# Binder design notes: the gamma subunit of a bacterial 2-oxoglutarate ferredoxin oxidoreductase

This site asks a binder to do two jobs at once. Much of it is greasy: on the target's helices, Met16, Leu17, Met20, Ala23 and Leu27 offer flexible, apolar side chains, and a neighbouring strand adds Val33, Trp35 and Pro37. Between and beside these lie polar backbone groups, in the glycine-bearing loop at Gly12 and Gly14, along the strand, and near Gly155. A binder must cover the grease without leaving those polar groups unsatisfied.

The target is the gamma subunit of 2-oxoglutarate ferredoxin oxidoreductase. Both the complexes and the verdicts on them are computed, from models of the interface, and nothing here has been measured.

Target sequence: MTEKVIIAGFGGQGVMLSGMLLAQAGLLRKREVTWLPSYGPEMRGGTANCHVTVSSRPIASPVILAPDCAIVMNLPSFDKYERQVVPGGLFLVNSSLVTKRSGRKDFRVVPVPVNELAQELGNAKTANMVMLGAYAGVSGALDRELFIKALEVIGGKKDHLLIDANVRAFDCGMEYVTGGYCGEIGA

Starting binder, a minibinder: GSGDFLPVQFETSDGWDVILAFYPEERIAVAFLRSPGGKASMVRLPAELVSDELMEAAERYDADPGSEELREALVALARSAVEDYLEANR

Predicted complex (target, then binder):
């Protein structure tokens, strides 16, 4: 099985950390993994992206031309990656910043108001973890236990407050898309 | 998750492929490593290898990412830190 994920947004939206956590989760699953970060020409207002491939087989290229899933945190990323997602694929959209709707009918669009959800949890900086939780909930490629293990490897185990905030954000995103207590958001 | 600096990509003298990412508020550097044999790993560099000079170079490059001079200065410090890590973890 091969999972090809592009995560894209503005610099400072935690795009790179989200990709690193997916990559680390793949390594913990004993899979072949590539992680390829890139930045656009504008740092603070430009786009950042990363390509994450997790596969049970050797990976020929870290560059993803046809992702199974795109996670887009802003409008420029929506515009760039909407057309690249394979038919039957998954397109997660930060609806806090992107009100545009896709005209495509051949893939699944999941709007998630990640900025508002993170703010309601008391930590606006965890919006990227809300989105990663939503990805986990709709894809099944990442579960809560694996997320926590990946987070502990990258962030270290000793900062319990940082881990707790990110886990709450992840759980919120997952519950939002699986129809738990976040059912109102799906309306 | 606070804003992160631009990562850098480079190769060590022993042929490891490295992507090093920086988290300035937490003062963390995380390496995605691929050994010459192709095995991938991801590690947080020990705090003693995350020098003030390394983080300052990362900040300068992040503020002016078109500068090849700043990228090369950062890579030199990053390569040294990762090579020290790899030597210590043989």
């Amino acid at each position: 099985m091969t999972e090809k994920v592009i995560i894209a947004g503005f610099g400072g939206q935690g795009v790179m950390l989200s990709g690193m956590l997916l990559a680390q989760a793949g390594l913990l699953r004993k899979r072949e993994v590539t992680w390829l970060p890139s930045y656009g020409p504008e740092m603070r207002g430009g786009t950042a992206n990363c390509h994450v491939t997790v596969s049970s087989r050797p990976i020929a290229s870290p560059v993803i031309l046809a992702p199974d899933c795109a996670i887009v945190m802003n409008l420029p990323s929506f515009d760039k990656y909407e057309r690249q997602v394979v038919p039957g694929g998954l397109f997660l959209v930060n609806s806090s910043l992107v009100t545009k709707r896709s005209g495509r009918k051949d893939f699944r669009v999941v709007p998630v108001p990640v900025n508002e959800l993170a703010q309601e949890l008391g930590n606006a900086k965890t919006a990227n973890m809300v989105m990663l939780g939503a990805y986990a909930g709709v894809s099944g490629a990442l579960d809560r236990e694996l997320f926590i293990k990946a987070l502990e490897v990258i962030g270290g185990k000793k900062d319990h407050l940082l881990i707790d905030a990110n886990v709450r954000a992840f759980d919120c995103g997952m519950e939002y898309v699986t129809g738990g207590y976040c059912g109102e958001i799906g309306a | 998750g606070s804003g992160d600096f631009l990562p850098v990509q480079f190769e060590t003298s022993d042929g490891w492929d490295v992507i090093l990412a920086f988290y300035p508020e937490e003062r963390i550097a995380v390496a995605f490593l691929r050994s010459p044999g192709g095995k991938a790993s991801m590690v947080r560099l020990p705090a003693e290898l995350v020098s003030d000079e390394l983080m300052e170079a990362a900040e300068r490059y992040d503020a002016d990412p078109g500068s090849e001079e700043l990228r090369e200065a950062l890579v030199a410090l990053a390569r040294s830190a990762v090579e020290d890590y790899l030597e210590a973890n043989r």

In the starting model, the binder's strands lie over the target's apolar patch. Binder Phe32 covers Val33, Thr34 and Trp35, Met42 reaches Met20, Gln24 and Ile154, and the side chains of Arg34 and Arg44 hydrogen-bond to the backbone of Val33 and Gly155.

**Round 1.** G1S/D84R changes the binder's first residue, which just grazes target Lys125, and a helix 2 residue with no steady contact. The pair scores about level with the best design so far, which stays unchanged. Ser1 still only grazes Lys125 and Arg84 touches nothing steadily, so a near-neutral prediction is unsurprising.

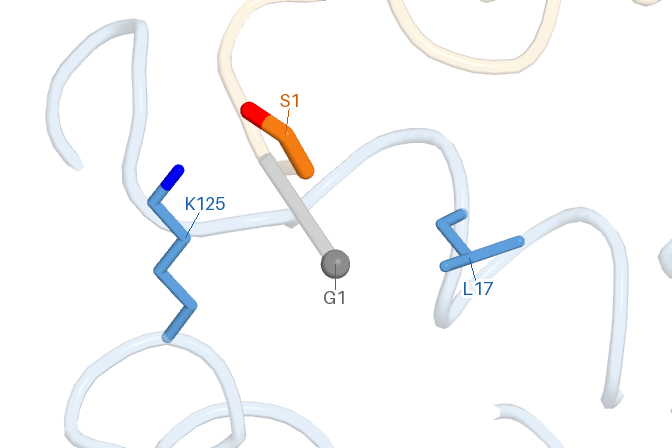
G1S, with the old side chain in gray, the new one in orange and target residues Leu17 and Lys125 in blue. Only one of the repeated predictions is pictured each time, with dashes for its possible hydrogen bonds; the text goes by what most predictions agree on, which may be fewer bonds.

**Round 2.** I19E/A40H alters two strand positions. Ile19 sits against target Trp35 and Pro37, while Ala40 lightly meets Leu27 and Val33. The double mutant scores far below the best design so far and is dropped. Neither new side chain has a reliable modelled position. A likely reason is that Glu19 places a charge where the target is apolar, though His40 may contribute.

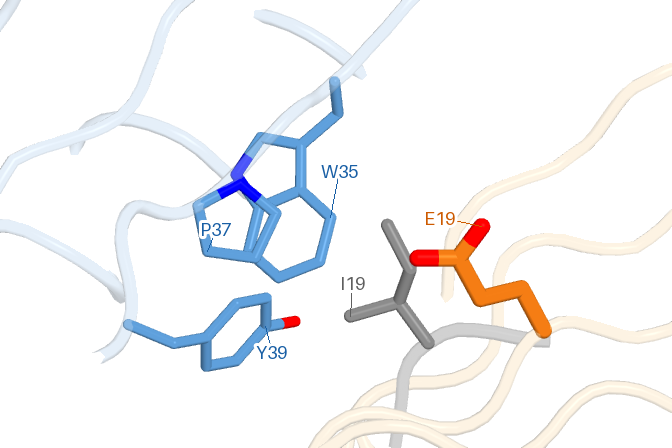
I19E beside target residues Trp35, Pro37 and Tyr39.

**Round 3.** F32R/R34G falls on strand 3, where Phe32 covers target Val33, Thr34 and Trp35 and Arg34 hydrogen-bonds to the backbone of Val33. In silico it underperforms the best design so far by a wide margin, and neither mutation is kept. The new residues are not confidently placed. The pair swaps an aromatic ring for a charge and removes a bonding side chain; either loss could plausibly matter.

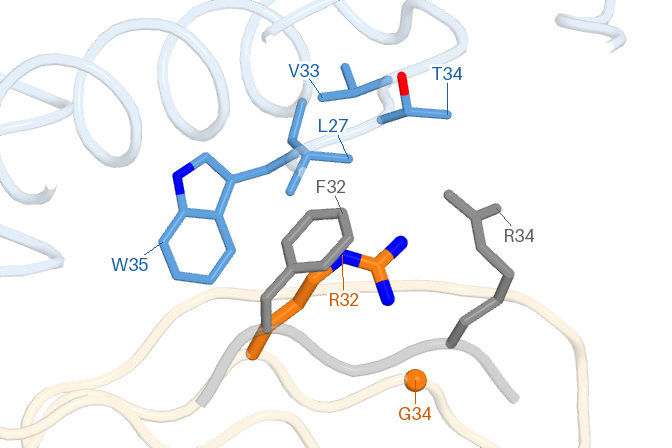
F32R and R34G beside target residues Leu27, Val33, Thr34 and Trp35.

**Round 4.** I19F/A21V enlarges two apolar side chains on strand 2: Ile19, against target Trp35 and Pro37, and Ala21, against Met20. Predicted binding is much weaker, so the best design so far stands. Phe19 keeps both of its neighbours and Val21 adds Trp35, but binder Pro65 loses Met43. Extra contact evidently does not guarantee a better score; the added bulk may fit poorly.

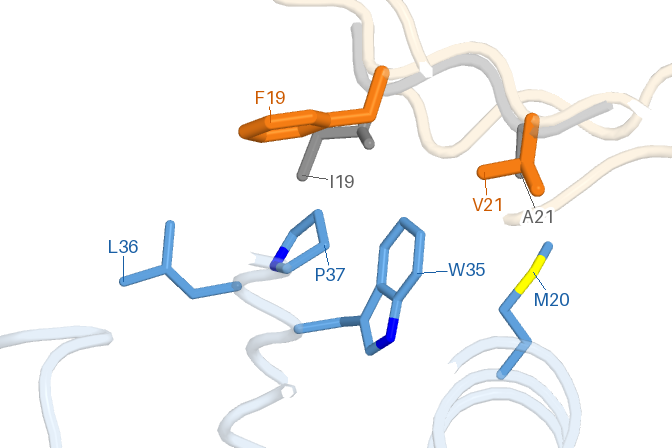
I19F and A21V beside target residues Met20, Trp35, Leu36 and Pro37.

**Round 5.** D17P/L70K mutates strand 2 and helix 2 at positions with no steady target contact. The result ranks far higher than the best design so far and replaces it, so Pro17 and Lys70 are carried forward. Neither touches the target. Elsewhere, binder Asp4 now meets Gly14 and hydrogen-bonds to the backbone of Val15 and Met16, while Tyr23 gives up Leu17 and Met20. The contacts do not show which mutation brings this about, or how.

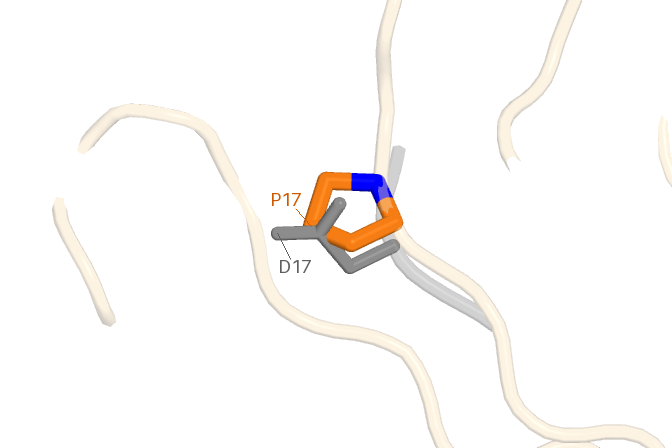
D17P, with no target residue close enough to be drawn.

**Round 6.** G1S/E11K, tried on that new best, changes the first residue again together with Glu11 on strand 1; neither has a steady contact. By the score it is far inferior, and the best design so far is retained. The mutated positions still touch nothing steadily. Asp4 loses its contacts with Gly14 and the backbone of Val15 and Met16, while Tyr23 returns to Leu17 and Met20 and Glu25 forms a salt bridge with Lys125. Why these mutations would cause the shift is unclear.

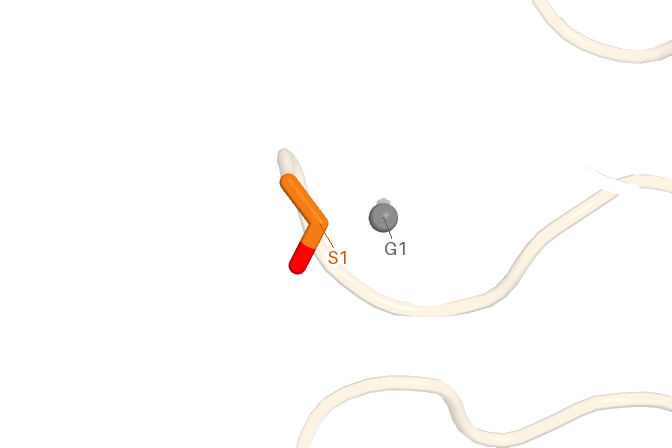
G1S, with no target residue close enough to be drawn.

**Round 7.** M42A/P65M trims Met42, which on strand 4 reaches target Met20, Gln24, Trp35 and Ile154, and replaces loop residue Pro65, which rests on Tyr39. The pair ranks far lower than the best design so far and is set aside. Neither replacement is placed with confidence. Alanine is probably too short to cover what methionine covers, but the effect of P65M cannot be separated.

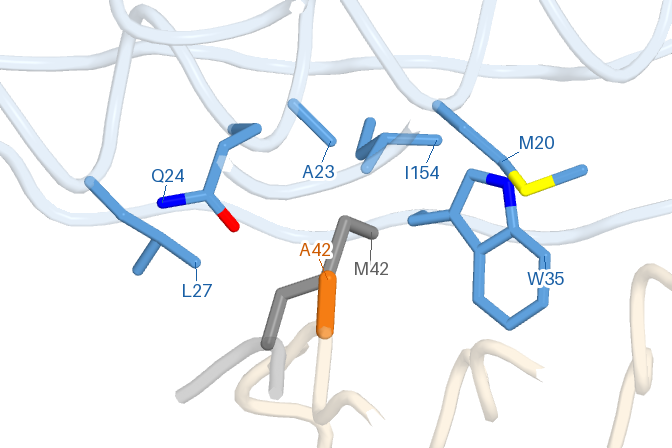
M42A beside target residues Met20, Ala23, Gln24, Leu27, Trp35 and Ile154.

**Round 8.** F5G/D62E removes the ring of Phe5, which lies on target Leu17, Met20 and Ile154, and lengthens Asp62, which hydrogen-bonds to Tyr39. Predicted binding drops sharply; the best design so far is unchanged. Gly5 only grazes Met16 and Tyr39, and Glu62 has no steady contact. Asp4, Pro7 and Gln9 each lose a contact too, though Tyr23 regains Leu17 and Met20. Losing the apolar ring is a plausible contributor.

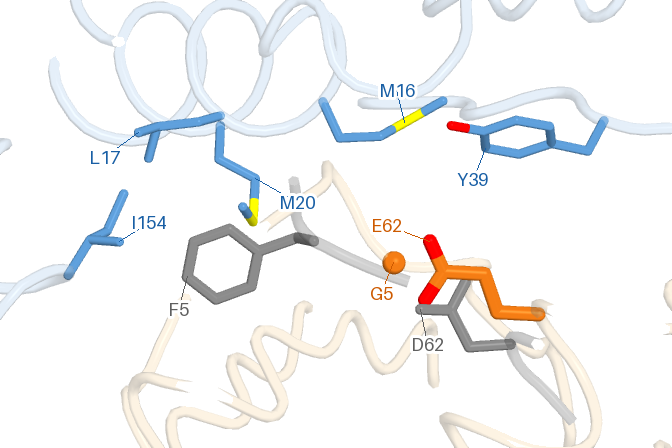
F5G and D62E beside target residues Met16, Leu17, Met20, Tyr39 and Ile154.

**Round 9.** L6S/A40Q makes two strand positions more polar: Leu6, which covers target Tyr39, and Ala40, which brushes Leu27 and Val33. The double mutant scores far below the best design so far and goes no further. Gln40 does gain a hydrogen bond to the backbone of Val33, but Ser6 hardly meets Tyr39, and Phe5 loses Leu17 and Met20. The new polar bond apparently does not make up for the lost apolar cover.

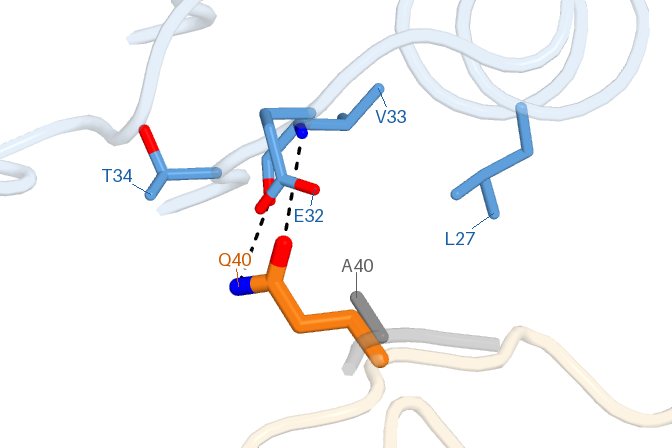
A40Q beside target residues Leu27, Glu32, Val33 and Thr34.

**Round 10.** I19Y/A40M puts larger side chains at Ile19, which lies on target Trp35 and Pro37, and at Ala40, with its light touch on Leu27 and Val33. In silico the pair is far inferior, leaving the best design so far in place. Neither new residue settles into a trustworthy position. Added size is a possible common cause, but the pairing hides each share.

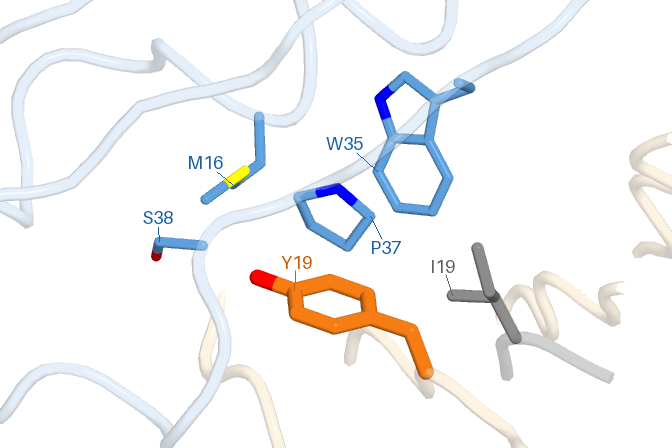
I19Y beside target residues Met16, Trp35, Pro37 and Ser38.

**Round 11.** R34M/A40T replaces Arg34, whose side chain hydrogen-bonds to the backbone of target Val33, and Ala40, which skims Leu27 and Val33. Against the best design so far it ranks far lower, so both positions revert. The new side chains lack a dependable pose. Methionine cannot offer arginine's charge or hydrogen bonds, which may explain part of the drop.

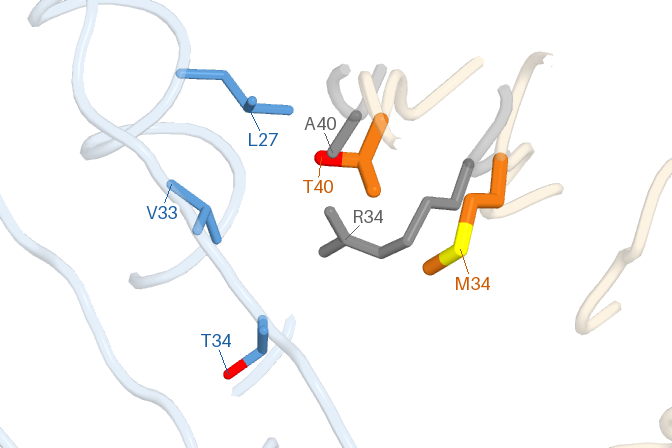
A40T and R34M beside target residues Leu27, Val33 and Thr34.

**Round 12.** L6Y/M42H exchanges two apolar residues: Leu6, on target Tyr39, and Met42, on Met20, Gln24, Trp35 and Ile154. The score places it far below the best design so far, which is kept. Neither Tyr6 nor His42 is modelled confidently. Both bring polar groups to places that were purely apolar on the binder's side, a reasonable but unproven explanation.

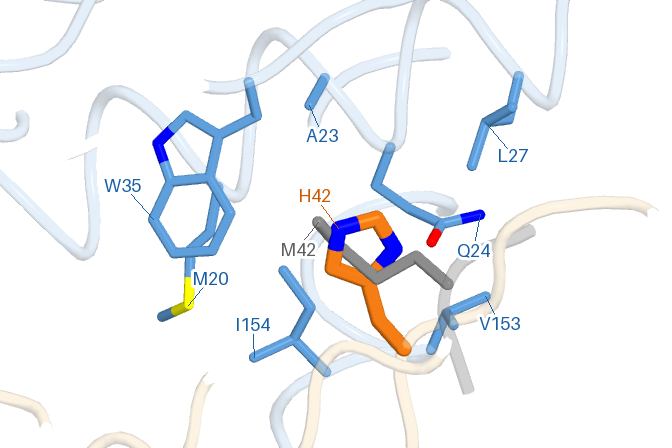
M42H beside target residues Met20, Ala23, Gln24, Leu27, Trp35, Val153 and Ile154.

**Round 13.** D4T/F5L alters the loop before strand 1. Asp4 hydrogen-bonds to the backbone of target Gly14, Val15, Met16 and Leu17, and Phe5 covers Leu17, Met20 and Ile154. Predicted binding is far weaker, and the best design so far keeps both original residues. The model gives no reliable position for either replacement. Threonine lacks aspartate's charge and leucine lacks an aromatic ring; the two effects cannot be told apart.

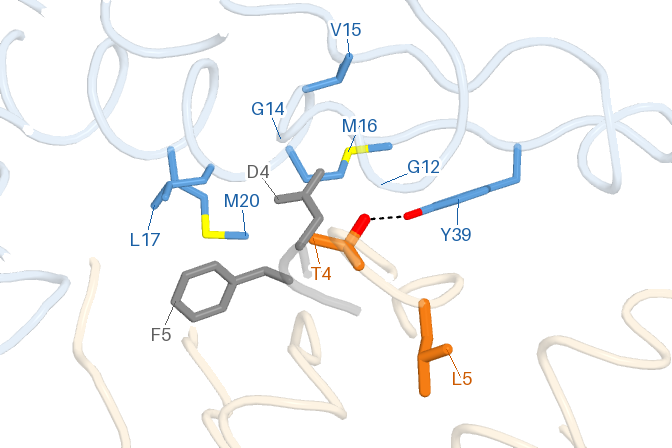
D4T and F5L beside target residues Gly12, Gly14, Val15, Met16, Leu17, Met20 and Tyr39.

**Round 14.** R34K/R44K keeps the positive charge at both arginines, whose side chains hydrogen-bond to the target backbone at Val33 and Gly155 respectively. It underperforms the best design so far heavily and is not adopted. Neither lysine has a confident pose. Charge alone therefore seems insufficient for this pair of positions; arginine's larger hydrogen-bonding group may matter.

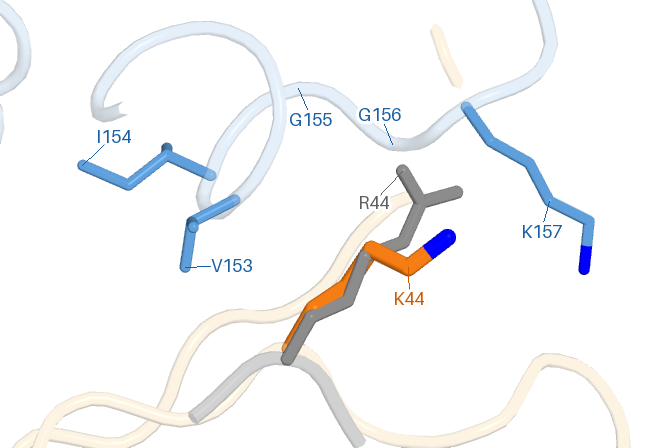
R44K beside target residues Val153, Ile154, Gly155, Gly156 and Lys157.

**Round 15.** F5Y/R44Q adds a hydroxyl to the ring that covers target Leu17, Met20 and Ile154, and replaces the arginine bonded to the backbone of Gly155. The outcome is a score far below the best design so far, which remains. Both new side chains are uncertainly placed. A polar hydroxyl in apolar surroundings and the loss of arginine's charge are each possible causes.

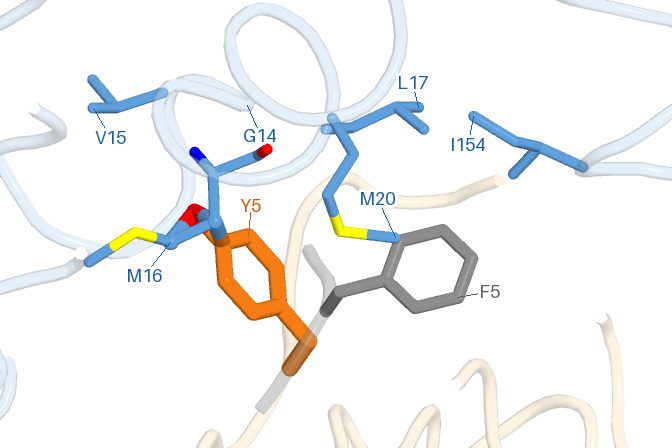
F5Y beside target residues Gly14, Val15, Met16, Leu17, Met20 and Ile154.

**Round 16.** E11K/E26A returns to Glu11, which has no steady contact, and adds loop residue Glu26, whose negative charge lies near target Asp159. This design outperforms the best design so far in silico, by a clear but not large margin, and takes its place; Lys11 and Ala26 are carried forward. Neither touches the target steadily, and Gln9 loses its hydrogen bond to the backbone of Pro37 while Met42 loses Trp35. Relief of like-charge repulsion at Asp159 is a likely reason, though E11K came along with it.

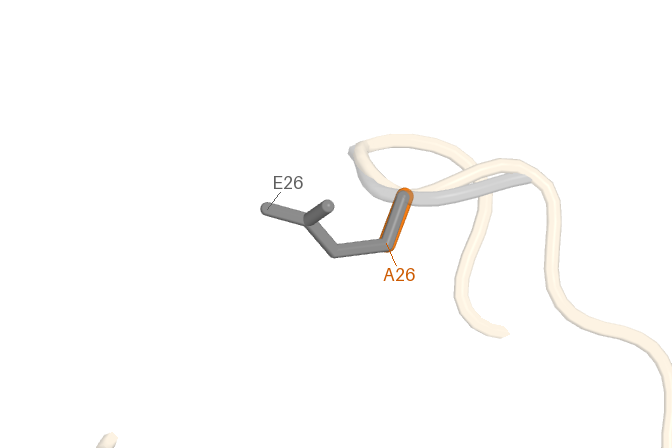
E26A, with no target residue close enough to be drawn.

**Round 17.** L6F/R34E enlarges Leu6, which rests on target Tyr39, and reverses the charge of Arg34, which hydrogen-bonds to the backbone of Val33. The pair scores far below the best design so far and is rejected. Neither side chain is confidently placed. Reversing the charge may well disrupt the contact at Val33, but Phe6 could also share the blame.

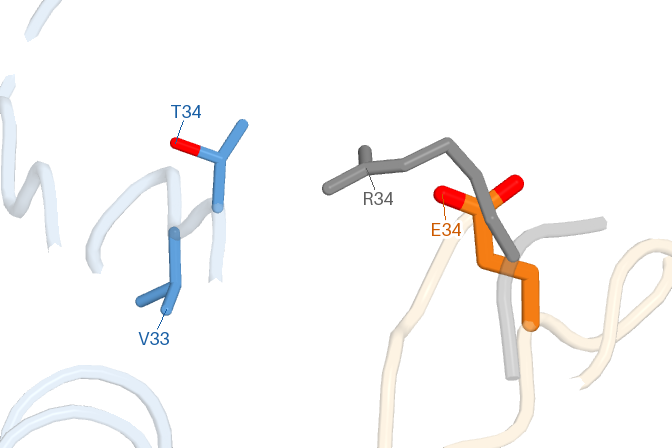
R34E beside target residues Val33 and Thr34.

The overall best is therefore the design from round 16, carrying D17P, L70K, E11K and E26A. It ranks far above the starting binder by prediction.

Final sequence: GSGDFLPVQFKTSDGWPVILAFYPEARIAVAFLRSPGGKASMVRLPAELVSDELMEAAERYDADPGSEEKREALVALARSAVEDYLEANR

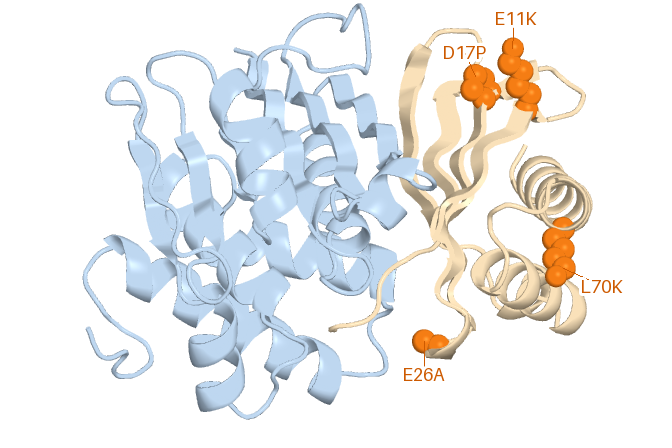
The whole final complex, with the target in pale blue, the binder in pale orange and the side chains that differ from the start as orange spheres.

**What this target wants from a binder.** The predictions favor an apolar core matched to the target's grease: Phe5 over Leu17, Met20 and Ile154; Leu6 on Tyr39; Ile19 on Trp35 and Pro37; Phe32 along Val33, Thr34 and Trp35; and Met42 over Met20, Gln24 and Ile154. At the edges they favor side chains that hydrogen-bond to the target backbone: Asp4 near Gly14 to Leu17, Arg34 at Val33 and Arg44 at Gly155.

Every replacement tried at these positions scores far lower, including close relatives such as Phe or Tyr for Ile19, Tyr or Leu for Phe5, and Lys for either arginine. Each was tested with a partner, however, so no single position is proven essential. Ala40 is the least certain case: His, Gln, Met and Thr all appear in poorly scoring pairs, but always beside a change at a contact residue.

Both gains come from pairs of mutations at positions that do not touch the target steadily. The advice is to leave the core alone, avoid charge on the apolar patch, be wary of extra bulk, and look to the periphery, especially where a binder charge sits near a like charge on the target, as at Asp159.